# Tuning a nanobody against hemerythrin

The target is a hemerythrin from Colwelliaceae bacteria, or possibly one domain of it. The site is a helical surface where methionine and aromatic side chains lie among charged ones.

Target sequence: MSLIEWDHAKLSVGIESIDREHQVIVEFINDIAKNINKNAPADYLEMLFDRLISYTQYHFASEEAYFKHLSMQDVLLHRLQHKHFIEQLYAYKMDVHHNVTTVLLDNLLDWFVSHIQSEDRKLIQAINK

Starting nanobody: QVQLQESGGGLVQAGGSLRLSCAASGSIINIKFSGWYRQAPGKEREFVAGILGNGKTYYADSVKGRFTISRDNAKNTVYLQMNSLKPEDTAVYYCAVEARVPVSPTSNLPDLYKYWGQGTQVTVSS

The predicted pose of the binder on its target:
């Protein structure tokens, strides 16, 4: 039932607390997909999105504590991606009655995985210099 | 380790009321979500009510207007006030809590854990 299973070798960025936070976000999105497939009530799906949004904001704050290691250009790009992801979560939440499908969630996960493998790894490389 | 203690279940006539309690104990940084689920014999566990850390509440359609979820942050306790009970509400009710807990000194454990109570029986007679 999972859209994606956690693959540590492909998804780890090298900080255990951040890796766990990424895994929690993946688990939330998989849980929403499972509940969409079960035709869960819209209010329940809204609750799941609110839980995901709250945790994602916490997680992004954890990453942004490390931004002192980045150039100003890289900080701006990374923050923009965070903002866009949160905006996408809110958009999906608003459409939960009509238009949210497991295909849309799979696209969201693909974007999140890409973000991890690009901007988050760039951040960790900057920390380790 | 977090432990959940549920109480308040029992037998009640249709139209009656019960109040369920779920007290969380242990080393807890903060509770991000508390909720109630129920399971009737031969059926899957279903969501009843939830409350987030910021106080926003959610209810299954079948209980809206009759059930109220609330919490006491000082006691780490979540409550479910159940009014106008119906025979269809008969089930084992389970408390669920998502909480941040302290990280072990020897490992970076996941900081958000899900905990379940053992359940309390609610029986509504017609």
């Amino acid at each position: 039932m999972s859209l994606i299973e956690w693959d540590h070798a492909k998804l780890s960025v090298g900080i255990e607390s951040i890796d766990r936070e990424h895994q929690v976000i993946v688990e939330f999105i998989n849980d929403i997909a499972k509940n969409i497939n079960k035709n869960a009530p819209a209010d329940y799906l809204e609750m799941l999105f609110d839980r995901l949004i709250s945790y994602t904001q916490y997680h992004f704050a954890s990453e942004e504590a490390y931004f002192k290691h980045l150039s100003m250009q890289d900080v701006l790009l990374h923050r923009l991606q965070h903002k866009h992801f949160i905006e996408q979560l809110y958009a999906y939440k608003m459409d939960v009655h009509h238009n949210v499908t497991t295909v849309l969630l799979d696209n969201l996960l693909d974007w999140f995985v890409s973000h991890i493998q690009s901007e988050d790894r760039k951040l960790i490389q900057a920390i380790n210099k | 380790q977090v432990q959940l203690q549920e109480s308040g279940g029992g037998l009640v006539q249709a139209g009656g009321s019960l109040r369920l309690s779920c007290a969380a104990s242990g080393s807890i940084i903060n509770i991000k979500f508390s909720g109630w689920y129920r399971q009737a014999p031969g059926k899957e566990r279903e969501f009843v009510a939830g409350i987030l850390g910021n106080g926003k509440t959610y209810y299954a359609d079948s209980v809206k207007g009759r059930f109220t979820i609330s919490r006491d942050n000082a006691k780490n306790t979540v409550y479910l006030q159940m009014n106008s009970l119906k025979p269809e509400d008969t089930a084992v009710y389970y408390c669920a809590v998502e909480a941040r807990v302290p990280v072990s000194p020897t490992s970076n454990l996941p900081d958000l854990y899900k905990y379940w109570g053992q359940g309390t029986q609610v029986t509504v007679s017609s």

Numbering runs sequentially along each chain and follows no antibody scheme. Every structure and outcome here is computed, and none is confirmed by experiment.

Initially, the binder's Phe33, Phe47, Leu52 and Tyr58 gather around target Met47, Asp50 and Arg51, while its CDR3 loop reaches target Phe28, Tyr55 and Tyr58. Both chains have a Tyr58. Each variant is compared with the parent sequence, the best design so far.

1. Q: Is a variant with lysine in place of Tyr113 in CDR3 predicted to be stronger, weaker or unchanged? A: Weaker. The tyrosine has no consistent target contact at this stage, and with lysine the binder cannot be placed reliably. The contacts do not explain the loss.

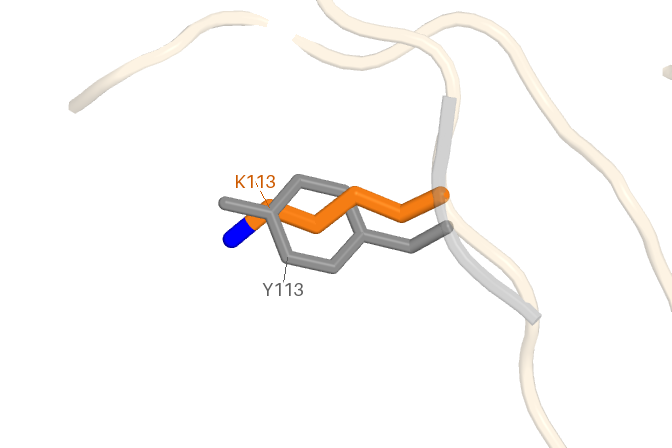
Lysine replaces binder Tyr113, with no target residue near enough to draw; close-ups show old side chains gray, new ones orange and target residues blue. Only one of the repeated predictions is pictured each time, with dashes for its possible hydrogen bonds; only those that persist from model to model count as bonds in the text.

2. Q: Does isoleucine in place of the binder's Tyr58, in CDR2, weaken the predicted interaction? A: Yes, greatly. Tyrosine rests against target Glu46, Met47 and Asp50 and hydrogen-bonds to Asp50. Isoleucine has neither ring nor hydroxyl, which may be why no convincing complex emerges.

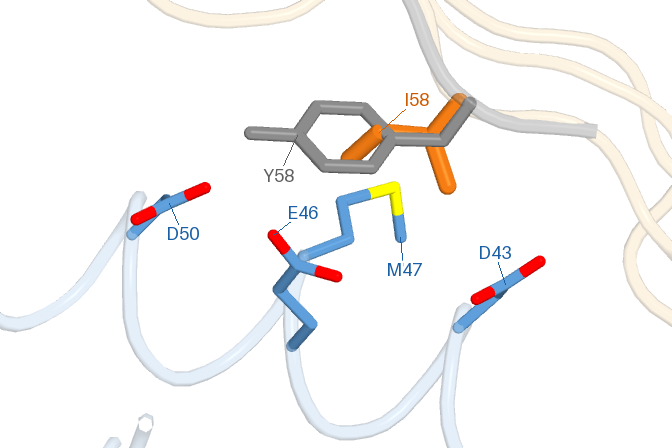
Isoleucine replaces binder Tyr58, overlaid on the earlier pose beside target Asp43, Glu46, Met47 and Asp50.

3. Q: Does phenylalanine in place of the same Tyr58 impair modelled binding? A: Yes, severely. The ring survives, yet the binder's placement becomes uncertain. Only the hydroxyl is missing, suggesting that its hydrogen bond to target Asp50 matters.

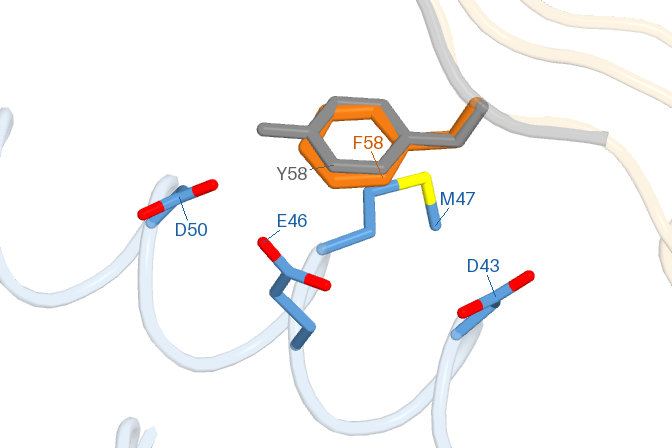
Phenylalanine replaces binder Tyr58, overlaid on the earlier pose beside target Asp43, Glu46, Met47 and Asp50.

4. Q: True or false: leucine in place of Lys32 in CDR1, with proline in place of Asn108 and aspartate in place of Leu109 in CDR3, loosens predicted binding. A: False; it tightens, and this becomes the parent sequence. Leu32 grazes target Ser54 and Tyr55, where lysine had no lasting contact. Position 109 trades a faint touch on target Arg20 for packing and a hydrogen bond with Ser17, while position 108 still has no regular partner. Binder Tyr37 loses its hydrogen bond to target Tyr44. The new contacts may outweigh that loss, but no single substitution can take the credit.

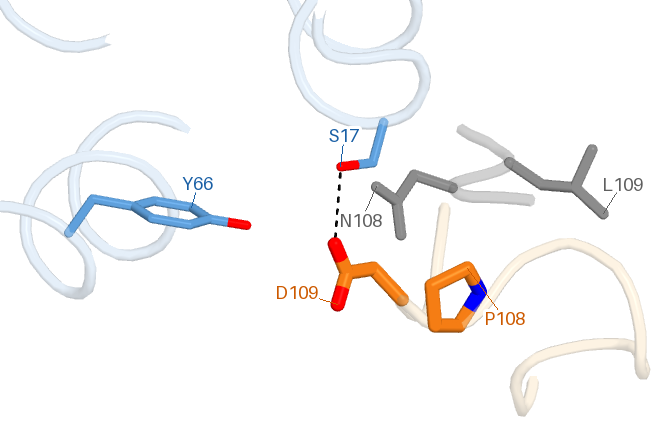
Aspartate replaces binder Leu109 and proline replaces Asn108 near target Ser17 and Tyr66, with the old binder overlaid on the new pose.

5. Q: Would passing over lysine in place of Arg100 in CDR3 mean missing a better binder? A: Yes, it is predicted to bind better, and it joins the parent sequence. Arginine lies against target Tyr58, whereas lysine meets both Tyr55 and Tyr58. Its slimmer tip may fit these rings better, although the Tyr55 contact does not appear in every model.

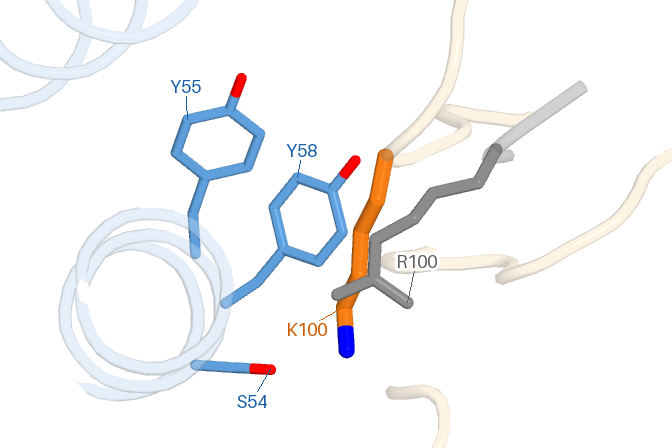
Lysine replaces binder Arg100 beside target Ser54, Tyr55 and Tyr58.

6. Q: Can tryptophan in place of Leu32 in CDR1 be regarded as beneficial? A: No, predicted binding is about the same, so leucine stays. In the current parent, leucine nestles against target Phe28, Arg51, Ser54 and Tyr55. Tryptophan covers Ser54, Tyr55 and Tyr58, apparently exchanging one patch for an equally useful one.

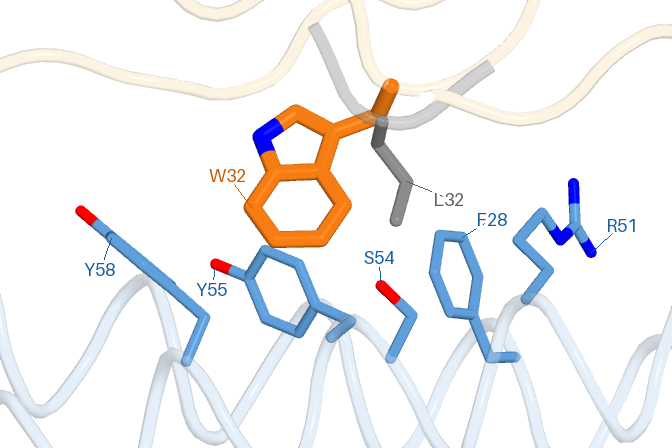
Tryptophan replaces binder Leu32 among target Phe28, Arg51, Ser54, Tyr55 and Tyr58.

7. Q: Stronger, weaker or unchanged: where does aspartate in place of Glu98 in CDR3 fall? A: Stronger in the prediction, and it is carried forward. Both acids form a salt bridge with target Arg51. The shorter side chain may hold that pair with less flexibility, though the contacts alone do not explain the gain.

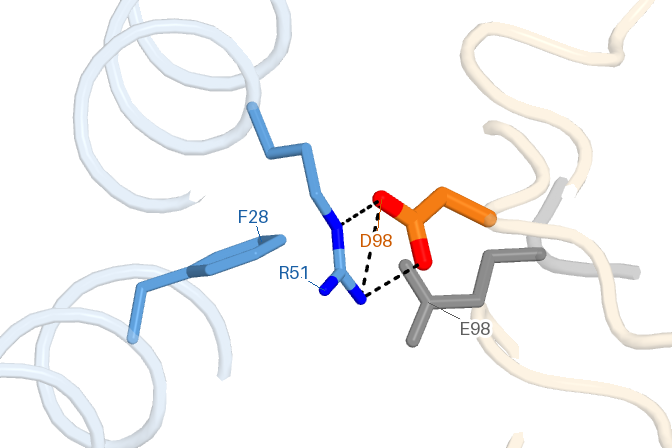
Aspartate replaces binder Glu98 near target Phe28 and Arg51.

8. Q: Do asparagine in place of binder Tyr58, methionine in place of Lys100 and isoleucine in place of Val101 together weaken the interaction? A: Yes, predicted binding falls sharply. In the parent, these positions respectively engage target Met47 and Asp50, lean on Tyr58 and brush Arg20. The variant has no dependable docking arrangement. Losing the binder's tyrosine is a plausible cause, given variants 2 and 3, but the CDR3 changes may contribute.

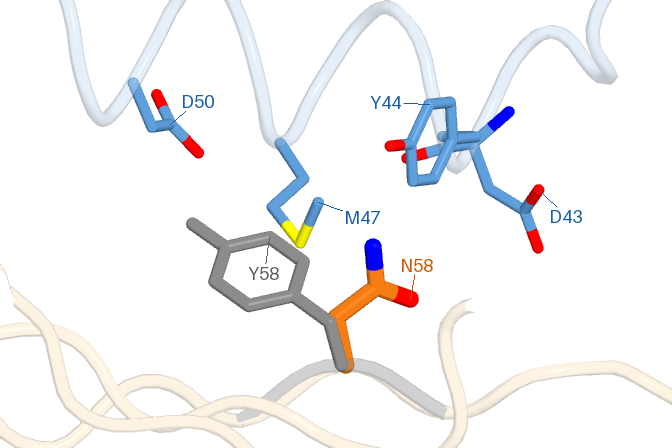
Asparagine replaces binder Tyr58, overlaid on the earlier pose beside target Asp43, Tyr44, Met47 and Asp50.

9. Q: Is binding impaired by tyrosine in place of Leu52 in CDR2, with valine in place of Lys100 and tyrosine in place of Ser107 in CDR3? A: Yes, modelled binding is far worse. Leu52 sits against target Asp50 and Arg51, Lys100 meets target Tyr58, and Ser107 has no stable partner. After the changes, the binder's position is unresolved. A ring at 52 could crowd the central patch, but its effect is not isolated.

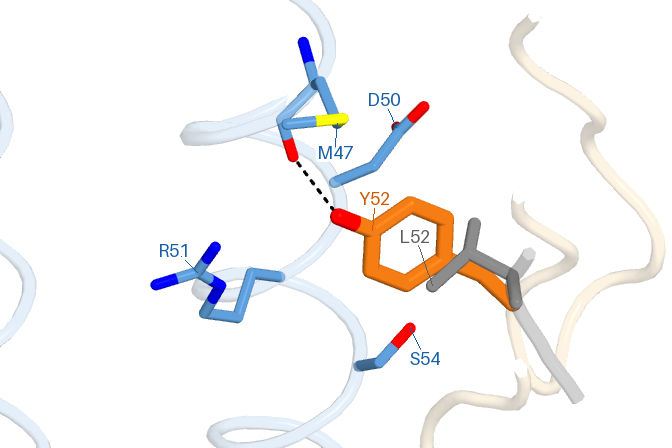
Tyrosine replaces binder Leu52 beside target Met47, Asp50, Arg51 and Ser54.

10. Q: True or false: with glycine in place of Leu32, the nanobody binds less tightly than its parent. A: True, far less tightly by prediction. Leucine contacts target Tyr55, while the glycine variant yields no trustworthy complex. Since tryptophan is tolerated, this position probably benefits from hydrophobic bulk; glycine may also loosen CDR1.

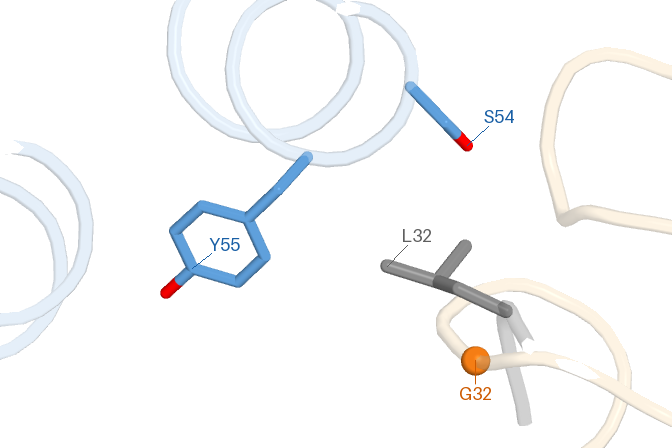
Glycine replaces binder Leu32 near target Ser54 and Tyr55.

11. Q: Would skipping a CDR3 variant with serine in place of Pro105, alanine in place of Pro110 and valine in place of Asp111 mean missing a better binder? A: No, computed binding declines steeply. The original residues only skim target Glu16, Glu27 and Arg20, respectively. Serine makes no consistent contact, alanine grazes target Ser17, Glu21 and Tyr58, and valine presses against Arg20. The binder shifts: its Leu112 and Lys114 gain packing on target Tyr55 and Phe28, but its Tyr113 leaves target Val24 and Phe28, where it now rests in the parent. The prolines may help hold the loop's shape.

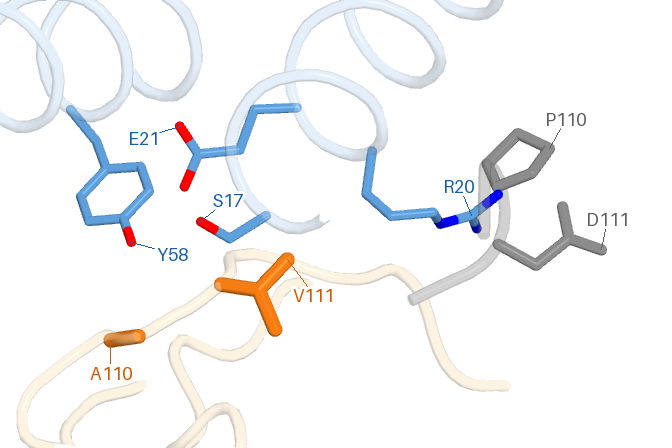
Alanine replaces binder Pro110 and valine replaces Asp111 near target Ser17, Arg20, Glu21 and Tyr58, with the old binder overlaid on the new pose.

12. Q: Is it beneficial to put tryptophan in place of both binder Tyr58 and Tyr113, with proline in place of Val101? A: No, it is predicted to be highly detrimental. Trp58 still covers target Met47 and Asp50 but lacks the hydrogen bond. Trp113 keeps target Val24 and Phe28 but loses Glu27, and Pro101 gives up a light touch on target Arg20. The missing hydrogen bond echoes variant 3, though any of these substitutions could matter.

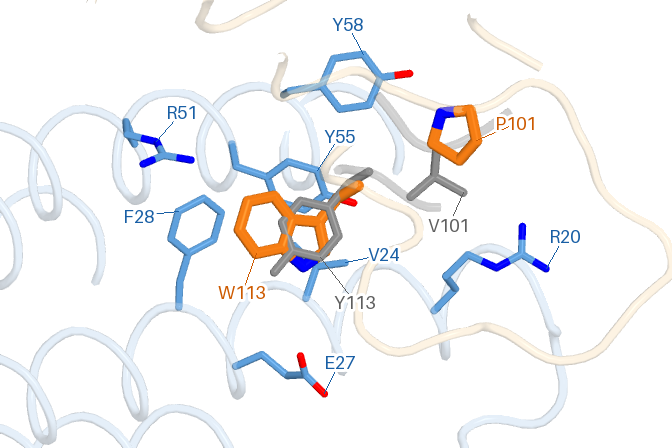
Tryptophan replaces binder Tyr113 and proline replaces Val101 near target Arg20, Val24, Glu27 and Phe28.

13. Q: Does alanine in place of Val101 in CDR3 count as stronger, weaker or unchanged? A: Essentially unchanged in predicted binding, so valine stays. A glancing contact with target Arg20 gives way to a backbone hydrogen bond with target Tyr58. An added hydrogen bond need not bring a net gain.

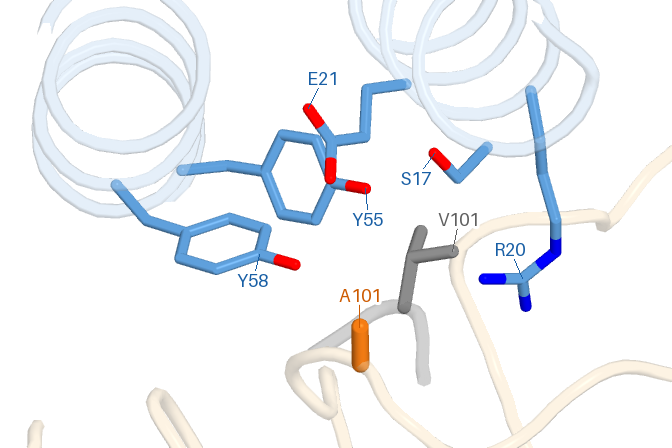
Alanine replaces binder Val101 near target Ser17, Arg20, Glu21, Tyr55 and Tyr58.

14. Q: Does asparagine in place of Phe33 in CDR1 weaken the modelled interaction? A: Yes, by a wide margin. Phenylalanine lies against target Met47 and Arg51, whereas asparagine scarcely reaches Arg51 and Ser54. The binder moves, its Tyr58 gaining target Glu46 and its Tyr113 losing target Phe28. A small polar group seems a poor substitute for a broad nonpolar face beside methionine.

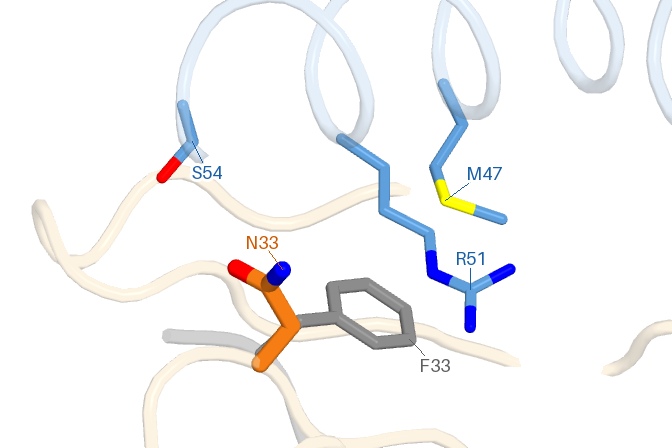
Asparagine replaces binder Phe33 beside target Met47, Arg51 and Ser54.

15. Q: Does aspartate in place of the same Phe33 impair binding? A: Yes, the predicted loss is large. Aspartate keeps contact with target Arg51 and adds a salt bridge to it, but abandons Met47. The binder repositions, gaining contacts with target Tyr44 and Glu46 and a salt bridge from its Asp111 to target Arg20. Meanwhile, its Leu32 leaves target Tyr55 and its Tyr113 leaves target Val24 and Phe28. The new charge pairs apparently cannot repay the lost packing.

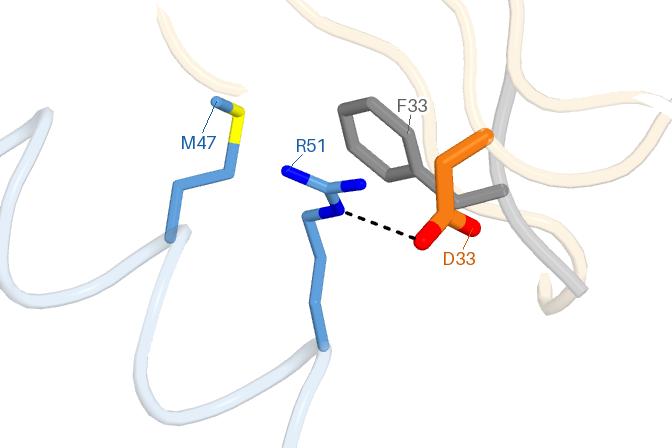
Aspartate replaces binder Phe33 beside target Met47 and Arg51.

The best design is variant 7, which carries Leu32, Asp98, Lys100, Pro108 and Asp109. It is predicted to bind far better than the starting nanobody, with a confidently modelled interface.

Final sequence: QVQLQESGGGLVQAGGSLRLSCAASGSIINILFSGWYRQAPGKEREFVAGILGNGKTYYADSVKGRFTISRDNAKNTVYLQMNSLKPEDTAVYYCAVDAKVPVSPTSPDPDLYKYWGQGTQVTVSS

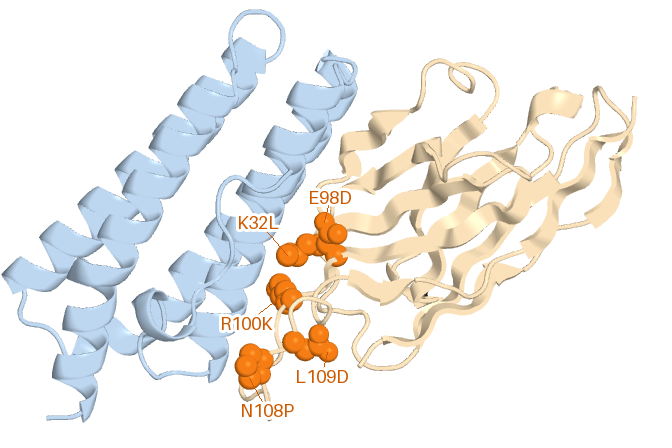
The final complex shows the target in pale blue and the binder in pale orange, with side chains that differ from the start as orange spheres.

The predictions favor a binder centered on target Met47, Asp50 and Arg51, with a phenylalanine ring at binder position 33 and a tyrosine, hydroxyl included, at 58. Around that core they prefer a sizeable hydrophobic residue at 32, aspartate over glutamate at 98, and lysine over arginine at 100. The best design also keeps Leu52 at the center, Tyr113 against target Val24, Glu27 and Phe28, and salt bridges from its Lys56 and Lys64 to target acids, though those lysines are never varied. The models argue against glycine at 32, small polar or acidic residues at 33, lysine at 113, and changing Pro105, Pro110 and Asp111 together as tried here. Above all, they favor preserving existing packing over gaining a salt bridge at its expense.